# Substitutions in a nanobody against adenylosuccinate lyase

The target was adenylosuccinate lyase from Flavobacteriaceae, possibly a single domain of it.

Target sequence: MNTASFVQKLNQKRLNKDEILTLVELVLDKPELMHPLITTSFEQDALKTSFNASWVLDHTLRNEKTLLLPYLNLYIEGLATVQTESCLRPFAHIVQLTCIAYYKEKHFSFRQVLQKKHLETLTTLCFDWLIGEHKVATKVFAMTSLYYLGLDFLWIHPQLQGILETEIHTGTAGYQSRAKKTLDLLQKQG

Starting nanobody, numbered sequentially: QVKLEESGGGLVQAGRSLRLSCAASEHISRRSAMGWFRQAPGKERESVAVIEGRSDSTSYADSVKGRFTISRDNAKKTLYLQMNSLKPEDTAVYYCAAFRSQTDKVYSWGQGTQVTVSS

Structure prediction before any mutation:
Amino acid sequence: MNTASFVQKLNQKRLNKDEILTLVELVLDKPELMHPLITTSFEQDALKTSFNASWVLDHTLRNEKTLLLPYLNLYIEGLATVQTESCLRPFAHIVQLTCIAYYKEKHFSFRQVLQKKHLETLTTLCFDWLIGEHKVATKVFAMTSLYYLGLDFLWIHPQLQGILETEIHTGTAGYQSRAKKTLDLLQKQG
Amino acid sequence: QVKLEESGGGLVQAGRSLRLSCAASEHISRRSAMGWFRQAPGKERESVAVIEGRSDSTSYADSVKGRFTISRDNAKKTLYLQMNSLKPEDTAVYYCAAFRSQTDKVYSWGQGTQVTVSS
């Protein structure tokens, strides 16, 4: 399958789970499709297409996160330019996956490819997602990512703690559950 | 069970080169990475170089970047490590490994080959 045909399959009505997983198998079979998949997910003027692409991307990386490695710079730098709310949940999950691979799993390839500039960009993005008007899942992924980033950048944990202590009282149940777990982890670091 | 067999180790003077080979008994899944690890006496085994199965992305430990090159020949089911500008601190038993790219969990180790770099 060539790039144009692949992008055409993304440019349809909102895809169901089976259709998403079928496209995931195509990307696993032909990893060069990661490039058009990432760039399509950043498209701001084609909401159904970028939505489909973001979910195919997320499910692909849930399956094989190392497919991101050749495109880490493309993803992280491009992500800073995205304004599309409907794609933020899958993007924030991929950021959490990256931070967990780097800090918790200490995955060799992720630790060798990710640079300080990338981690600093992810820090900025995650704070914006946590404090801004976003869906709870995006915030949950952001606060988890910030916990791990804060093991490296020591200023993050005090800021994260302050935000969570202030906002936990007005958060949804999902926010409160993750914030409580995160605050418990922060106390153990303390 | 995938069997891995290293060759090409030996005694070599500092500044010289060696090429390690690792023969696999069968084709390695594209979901797998392959890599070289090393263990110096009294130290923990450490990652040296990795090549990913689907993307062919390569990664190196800082201590070997620019001197070592990992490569693979899928037709021969063989992994290579070209080691240039060898230093005494490169002295170790070198192991070939196959592991899940997703988790870095090794599921097959070679027996190891000794590399000794004299000053």

All structures and outcomes here were computed rather than measured, and real binding may differ.

## Mutant 1

The binder received tyrosine in place of Arg31, leucine in place of Glu52, threonine in place of Ser59 and asparagine in place of Ser101. On the target, Arg31 had formed a salt bridge with Glu64, Glu52 a hydrogen bond with Ser109, Ser59 a contact with Phe108, and Ser101 one with Thr66. Adding these substitutions was predicted to make binding far weaker. No reliable pose emerged, and no single change could be blamed.

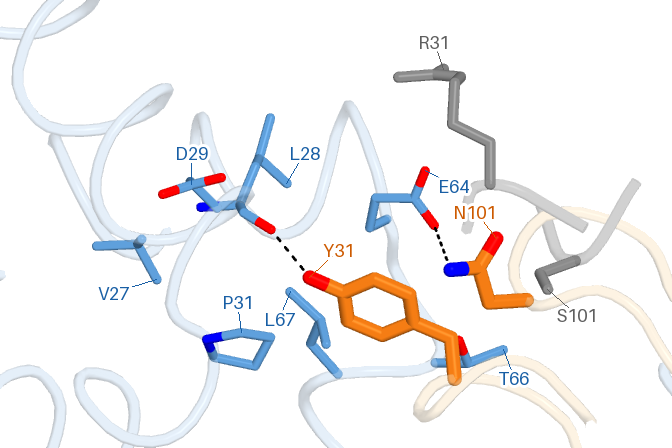
Asn101 and Tyr31 (orange, with old side chains gray) are shown near target Asp29, Glu64 and Thr66 (blue). These views use one predicted model apiece and draw its polar contacts as dashes; the text goes by what most predictions agree on, which may be fewer bonds.

## Mutant 2

Tyrosine went in place of CDR3's Thr103, which had only grazed target Lys65. Afterward, the modelled binder held on far more loosely than the parent sequence. Its placement was uncertain, and so slight an original contact did not explain the loss.

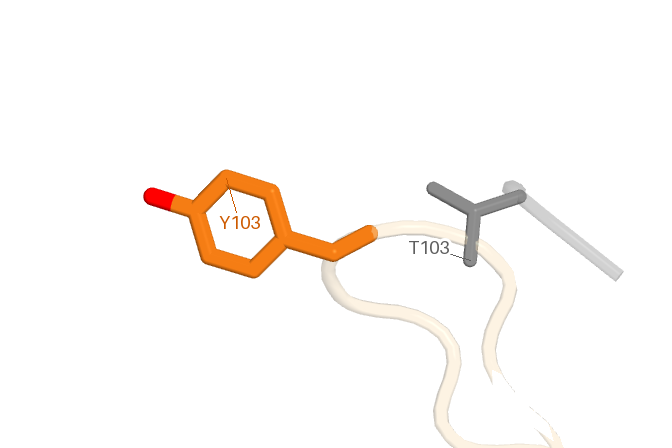
Tyr103 is overlaid on the parent's pose, with no target residue close enough to draw.

## Mutant 3

Threonine was put in place of CDR3's Ser101, which lay against target Thr66 and hydrogen-bonded through its backbone to His107. With this substitution, the predicted association deteriorated. The backbone bond survived, but the Thr66 contact disappeared, as did that between binder Glu52 and target Leu69. The extra methyl group probably fitted poorly.

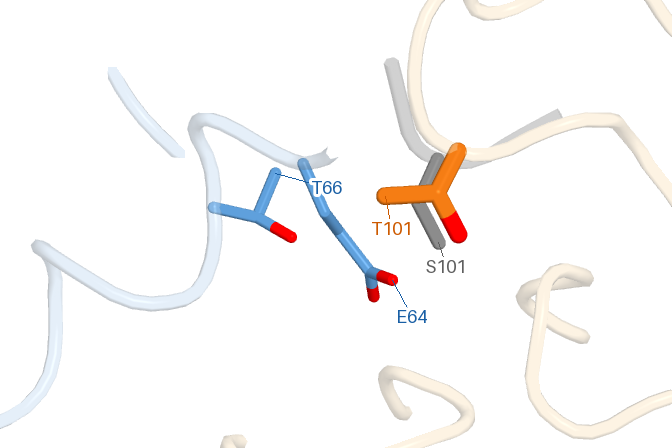
Thr101 is shown with target Glu64 and Thr66.

## Mutant 4

CDR2 received glycine in place of Arg54 and threonine in place of Ser59. Arg54 had lain against target Leu28, Glu64 and Leu67, bonding to Leu28's backbone and pairing with Glu64's charge; Ser59 had touched Phe108, Ser109 and Gln112. As a result, much predicted affinity was lost. Gly54 merely brushed target Pro31 and Leu67, whereas Thr59 kept serine's contacts and added a hydrogen bond to Ser109. Removing the large side chain was the likelier cause.

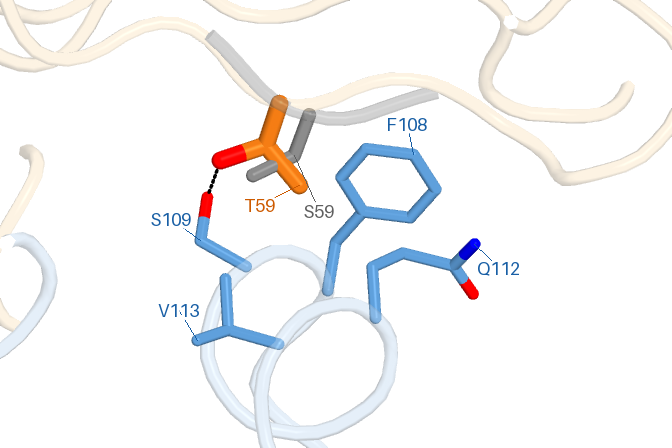
Thr59 is shown with target Phe108, Ser109 and Gln112.

## Mutant 5

Aspartate went in place of CDR2's Ser55, which rested on target Pro70. In this event, affinity was expected to decrease sharply. No dependable pose was found, so the contacts offered no explanation.

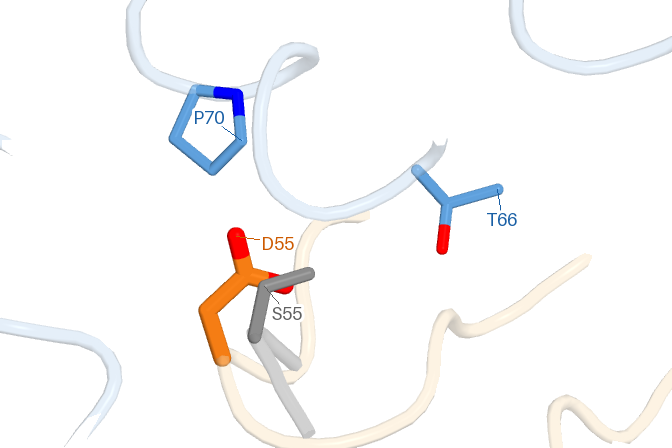
Asp55 is overlaid on the parent's pose near target Thr66 and Pro70.

## Mutant 6

The binder carried leucine in place of Ser59, the neighbor of target Phe108, Ser109 and Gln112. Adding leucine was predicted to weaken binding greatly. The complex could not be modelled with confidence; the site may have been too cramped for a larger side chain.

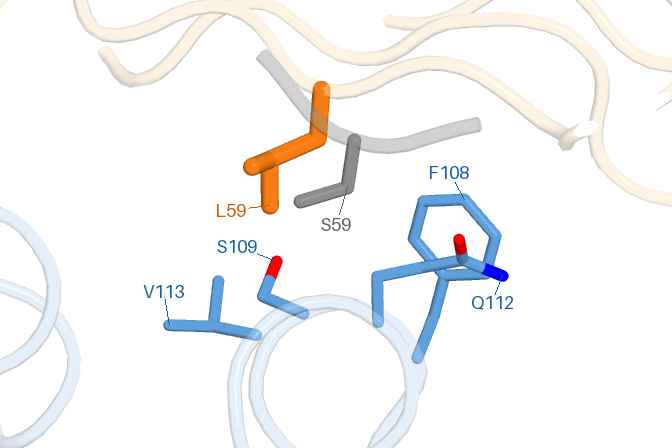
Leu59 is shown with target Phe108, Ser109 and Gln112.

## Mutant 7

Glycine was put in place of binder Ser55, removing the side chain beside target Pro70. After this substitution, the computed hold was far looser than the parent's, with no trustworthy pose. Together with mutant 5, this suggested that serine helped to seat this version of the loop.

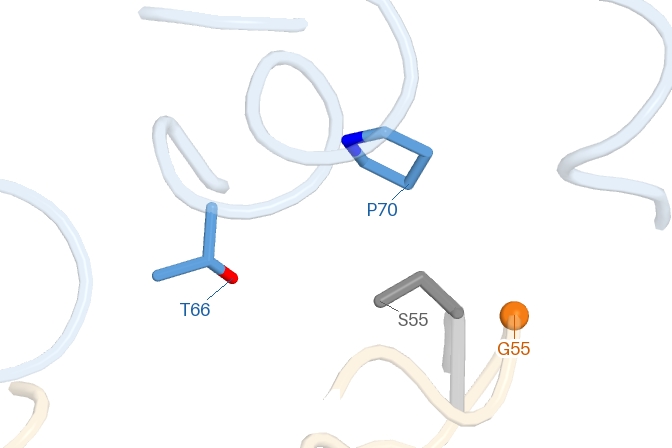
Gly55 is overlaid on the parent's pose near target Thr66 and Pro70.

## Mutant 8

The binder had methionine in place of Ser59, beside target Phe108, and threonine in place of Ser101, beside target Thr66. With both, the modelled association deteriorated severely and the pose became uncertain. Thr101 alone had cost less, so methionine probably added to the damage, perhaps through crowding.

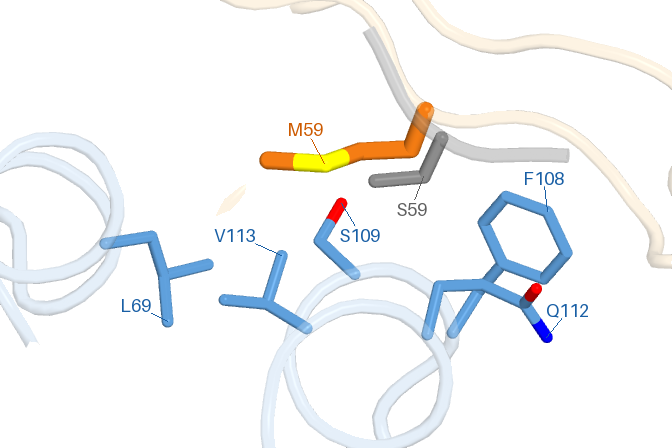
Met59 is shown with target Leu69, Phe108, Ser109 and Gln112.

## Mutant 9

Glutamate went in place of binder Ser55, next to target Pro70, and glycine in place of Asp104, which had hydrogen-bonded to target His107 and the backbone of Phe108. As a result, predicted affinity fell steeply, leaving no credible pose. Glycine could not supply the carboxylate's bonds, but position 55 had also been sensitive, so either change might have been responsible.

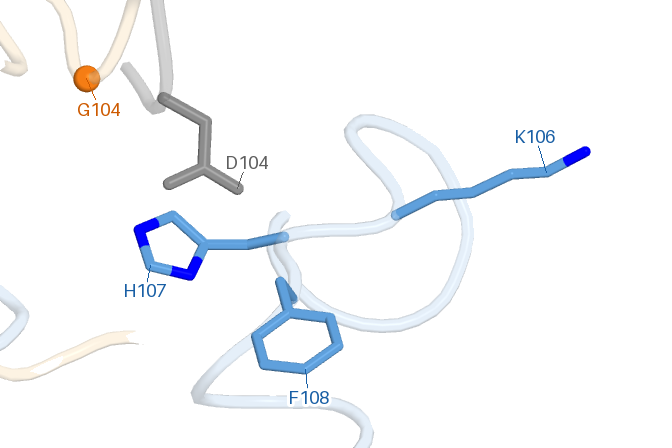
Gly104 is overlaid on the parent's pose near target Lys106, His107 and Phe108.

## Mutant 10

The binder received phenylalanine in place of Ser101, which sat against target Thr66. In this case, affinity was expected to drop greatly. No pose was convincing. Since even threonine had been unfavorable, there was probably no room for a ring.

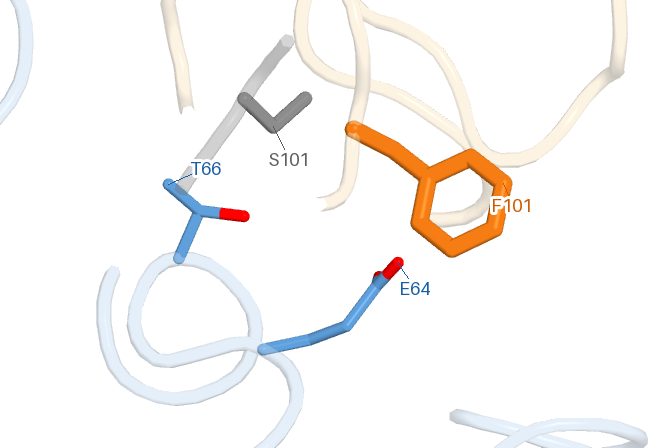
Phe101 is overlaid on the parent's pose near target Glu64 and Thr66.

## Mutant 11

CDR3 received asparagine in place of Gln102 and glutamate in place of Asp104. Gln102 had hydrogen-bonded to the target backbone at Arg62 and Lys65, and Asp104 to His107 and the Phe108 backbone. Adding this pair was predicted to make binding far tighter, and the mutant became the parent sequence.

Asn102 bonded to the target backbone at Asn63 and Lys65. Glu104 preserved aspartate's bonds and also lay against Phe108, while binder Ser59 gained a hydrogen bond to target Ser109. A shorter amide and a longer acid apparently matched the spacing better, though their contributions were not separated.

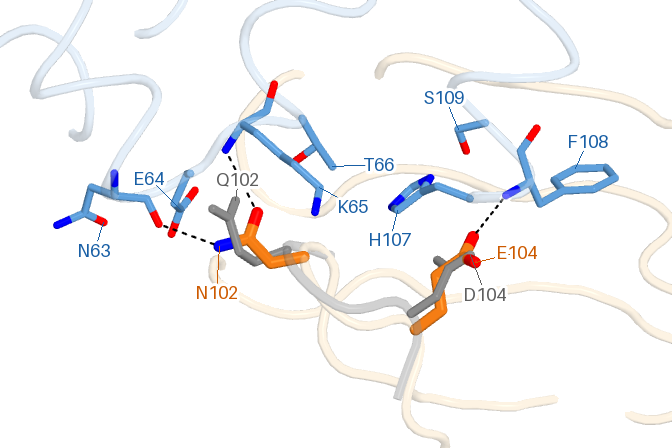
Asn102 and Glu104 are shown with target Asn63, Lys65, His107 and Phe108.

## Mutant 12

Leucine went in place of CDR2's Ser57, which touched target Pro70. Afterward, the modelled binder held on more tightly than the parent sequence, and leucine was carried forward. It reached target Leu69 as well as Pro70. Covering this nonpolar patch presumably outweighed the contacts lost by binder Glu52, Arg54 and Ser59 with target Leu69, Leu67 and Ser109, respectively.

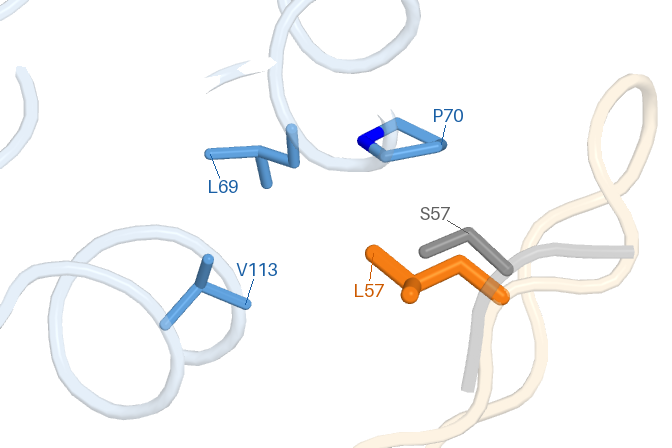
Leu57 is shown with target Leu69, Pro70 and Val113.

## Mutant 13

CDR2 received glutamine in place of Glu52, aspartate in place of Ser55, glycine in place of Asp56 and phenylalanine in place of Leu57. On the target, Glu52 had met Thr66 and Ser109, Ser55 had by now only skimmed Leu67 and Pro70, and Leu57 had covered Leu69 and Pro70; Asp56 had no lasting partner. With these substitutions, the predicted association improved, and all were retained in the new parent.

Gln52 kept the Ser109 hydrogen bond and regained Leu69, Asp55 settled against Pro31 and Leu67, and Phe57 extended to Val113. Gly56 made no stable contact, and contacts with target Gln112 were lost. Broader nonpolar coverage may have helped, but no substitution was isolated. Aspartate at 55, unfavorable in mutant 5, was tolerated in this altered loop.

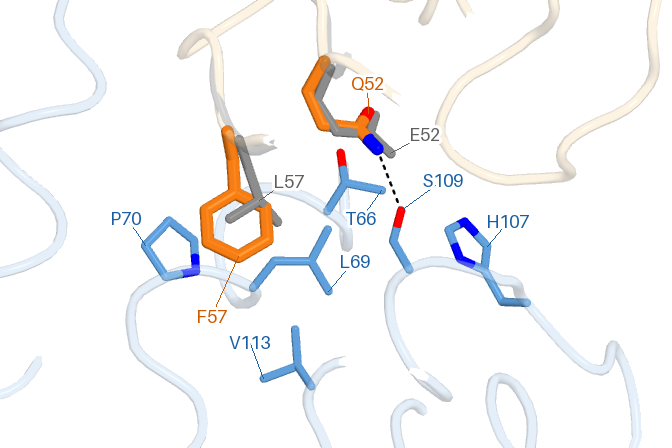
Gln52 and Phe57 are shown with target Thr66, Leu69, Pro70, Ser109 and Val113.

## Mutant 14

The binder had aspartate in place of Phe57, which covered target Leu69, Pro70 and Val113, and glutamine in place of Asn102, which bonded to the target backbone at Asn63 and Lys65. As a result, a great deal of computed affinity was lost, along with any clear pose. A charge on the nonpolar patch was plausibly costly, although the longer amide may have contributed.

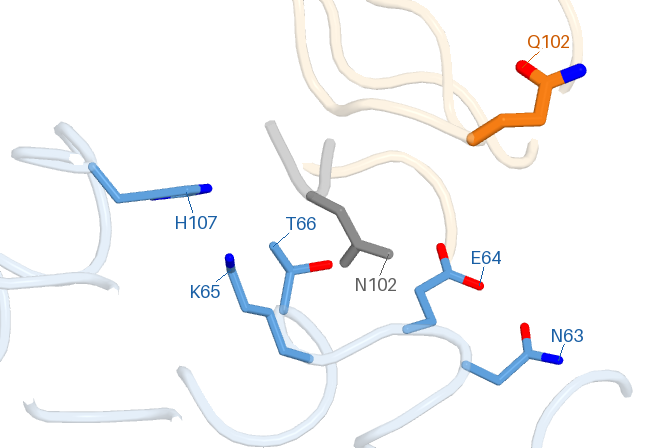
Gln102 is overlaid on the parent's pose near target Asn63, Glu64 and Lys65.

## Mutant 15

The binder received phenylalanine in place of Arg31, isoleucine in place of Val50, glutamate in place of Arg54 and serine in place of Asn102. On the target, these had respectively engaged Asn63, Phe108, the surface around Leu28 and Glu64, and the backbone at Asn63 and Lys65. In this event, affinity was expected to decrease markedly. No secure pose remained. Repulsion between binder Glu54 and target Glu64 was one possible cause among several.

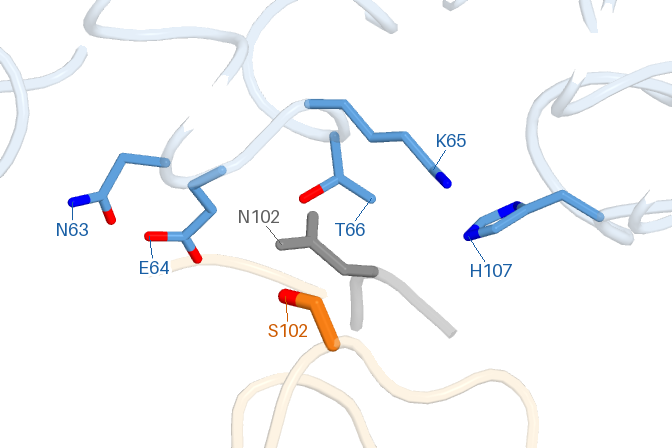
Ser102 is overlaid on the parent's pose near target Asn63, Glu64 and Lys65.

## Mutant 16

Phenylalanine went in place of binder Arg54, which touched target Leu28, Pro31 and Leu67 and formed a salt bridge with Glu64. Adding the ring was predicted to leave binding about the same, and the parent was kept. Phe54 lay against Leu28, Glu64 and Leu67 without arginine's polar bonds, and binder Arg30 lost its hydrogen bond to target Asp29's backbone. Bulk therefore seemed to matter more here than positive charge.

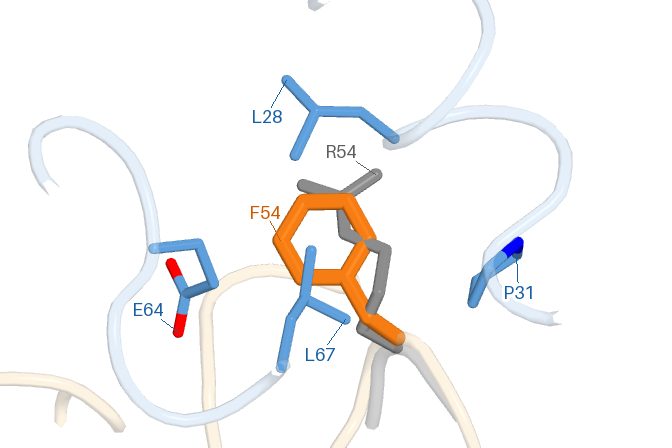
Phe54 is shown with target Leu28, Pro31, Glu64 and Leu67.

## What the predictions favored

Mutant 13 was the best design overall, with a confidently modelled interface and far stronger predicted binding than the starting nanobody. It carried Gln52, Asp55, Gly56, Phe57, Asn102 and Glu104.

Final sequence: QVKLEESGGGLVQAGRSLRLSCAASEHISRRSAMGWFRQAPGKERESVAVIQGRDGFTSYADSVKGRFTISRDNAKKTLYLQMNSLKPEDTAVYYCAAFRSNTEKVYSWGQGTQVTVSS

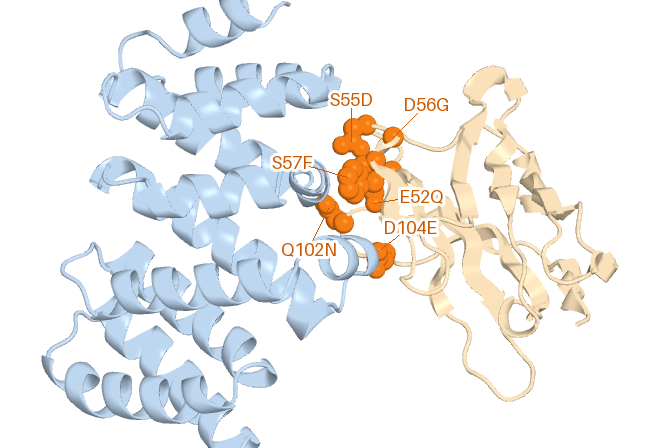
The final complex is shown with the target pale blue, the binder pale orange and the substituted side chains as orange spheres.

In CDR3, the predictions favored small serine at 101 against target Thr66, together with asparagine at 102 for the target backbone at Asn63 and Lys65, and glutamate at 104 for His107 and Phe108. In CDR2, they favored a large nonpolar residue at 57 over target Leu69, Pro70 and Val113, arginine or phenylalanine at 54 against Leu28, Glu64 and Leu67, and polar residues at 52 and 59 to bond with Ser109. Binder Arg30 paired with target Asp29, and binder Ser47, Val50 and Ala61 lay against target Phe108, although none was tested alone.

The predictions disfavored larger residues at binder position 101, bulky ones at 59 and tyrosine at 103. Glycine or glutamate at 54, aspartate at 57 and glycine at 104 appeared only in unfavorable combinations and warranted caution. Position 55 seemed to depend on its context, accepting aspartate only after other parts of the binder had changed.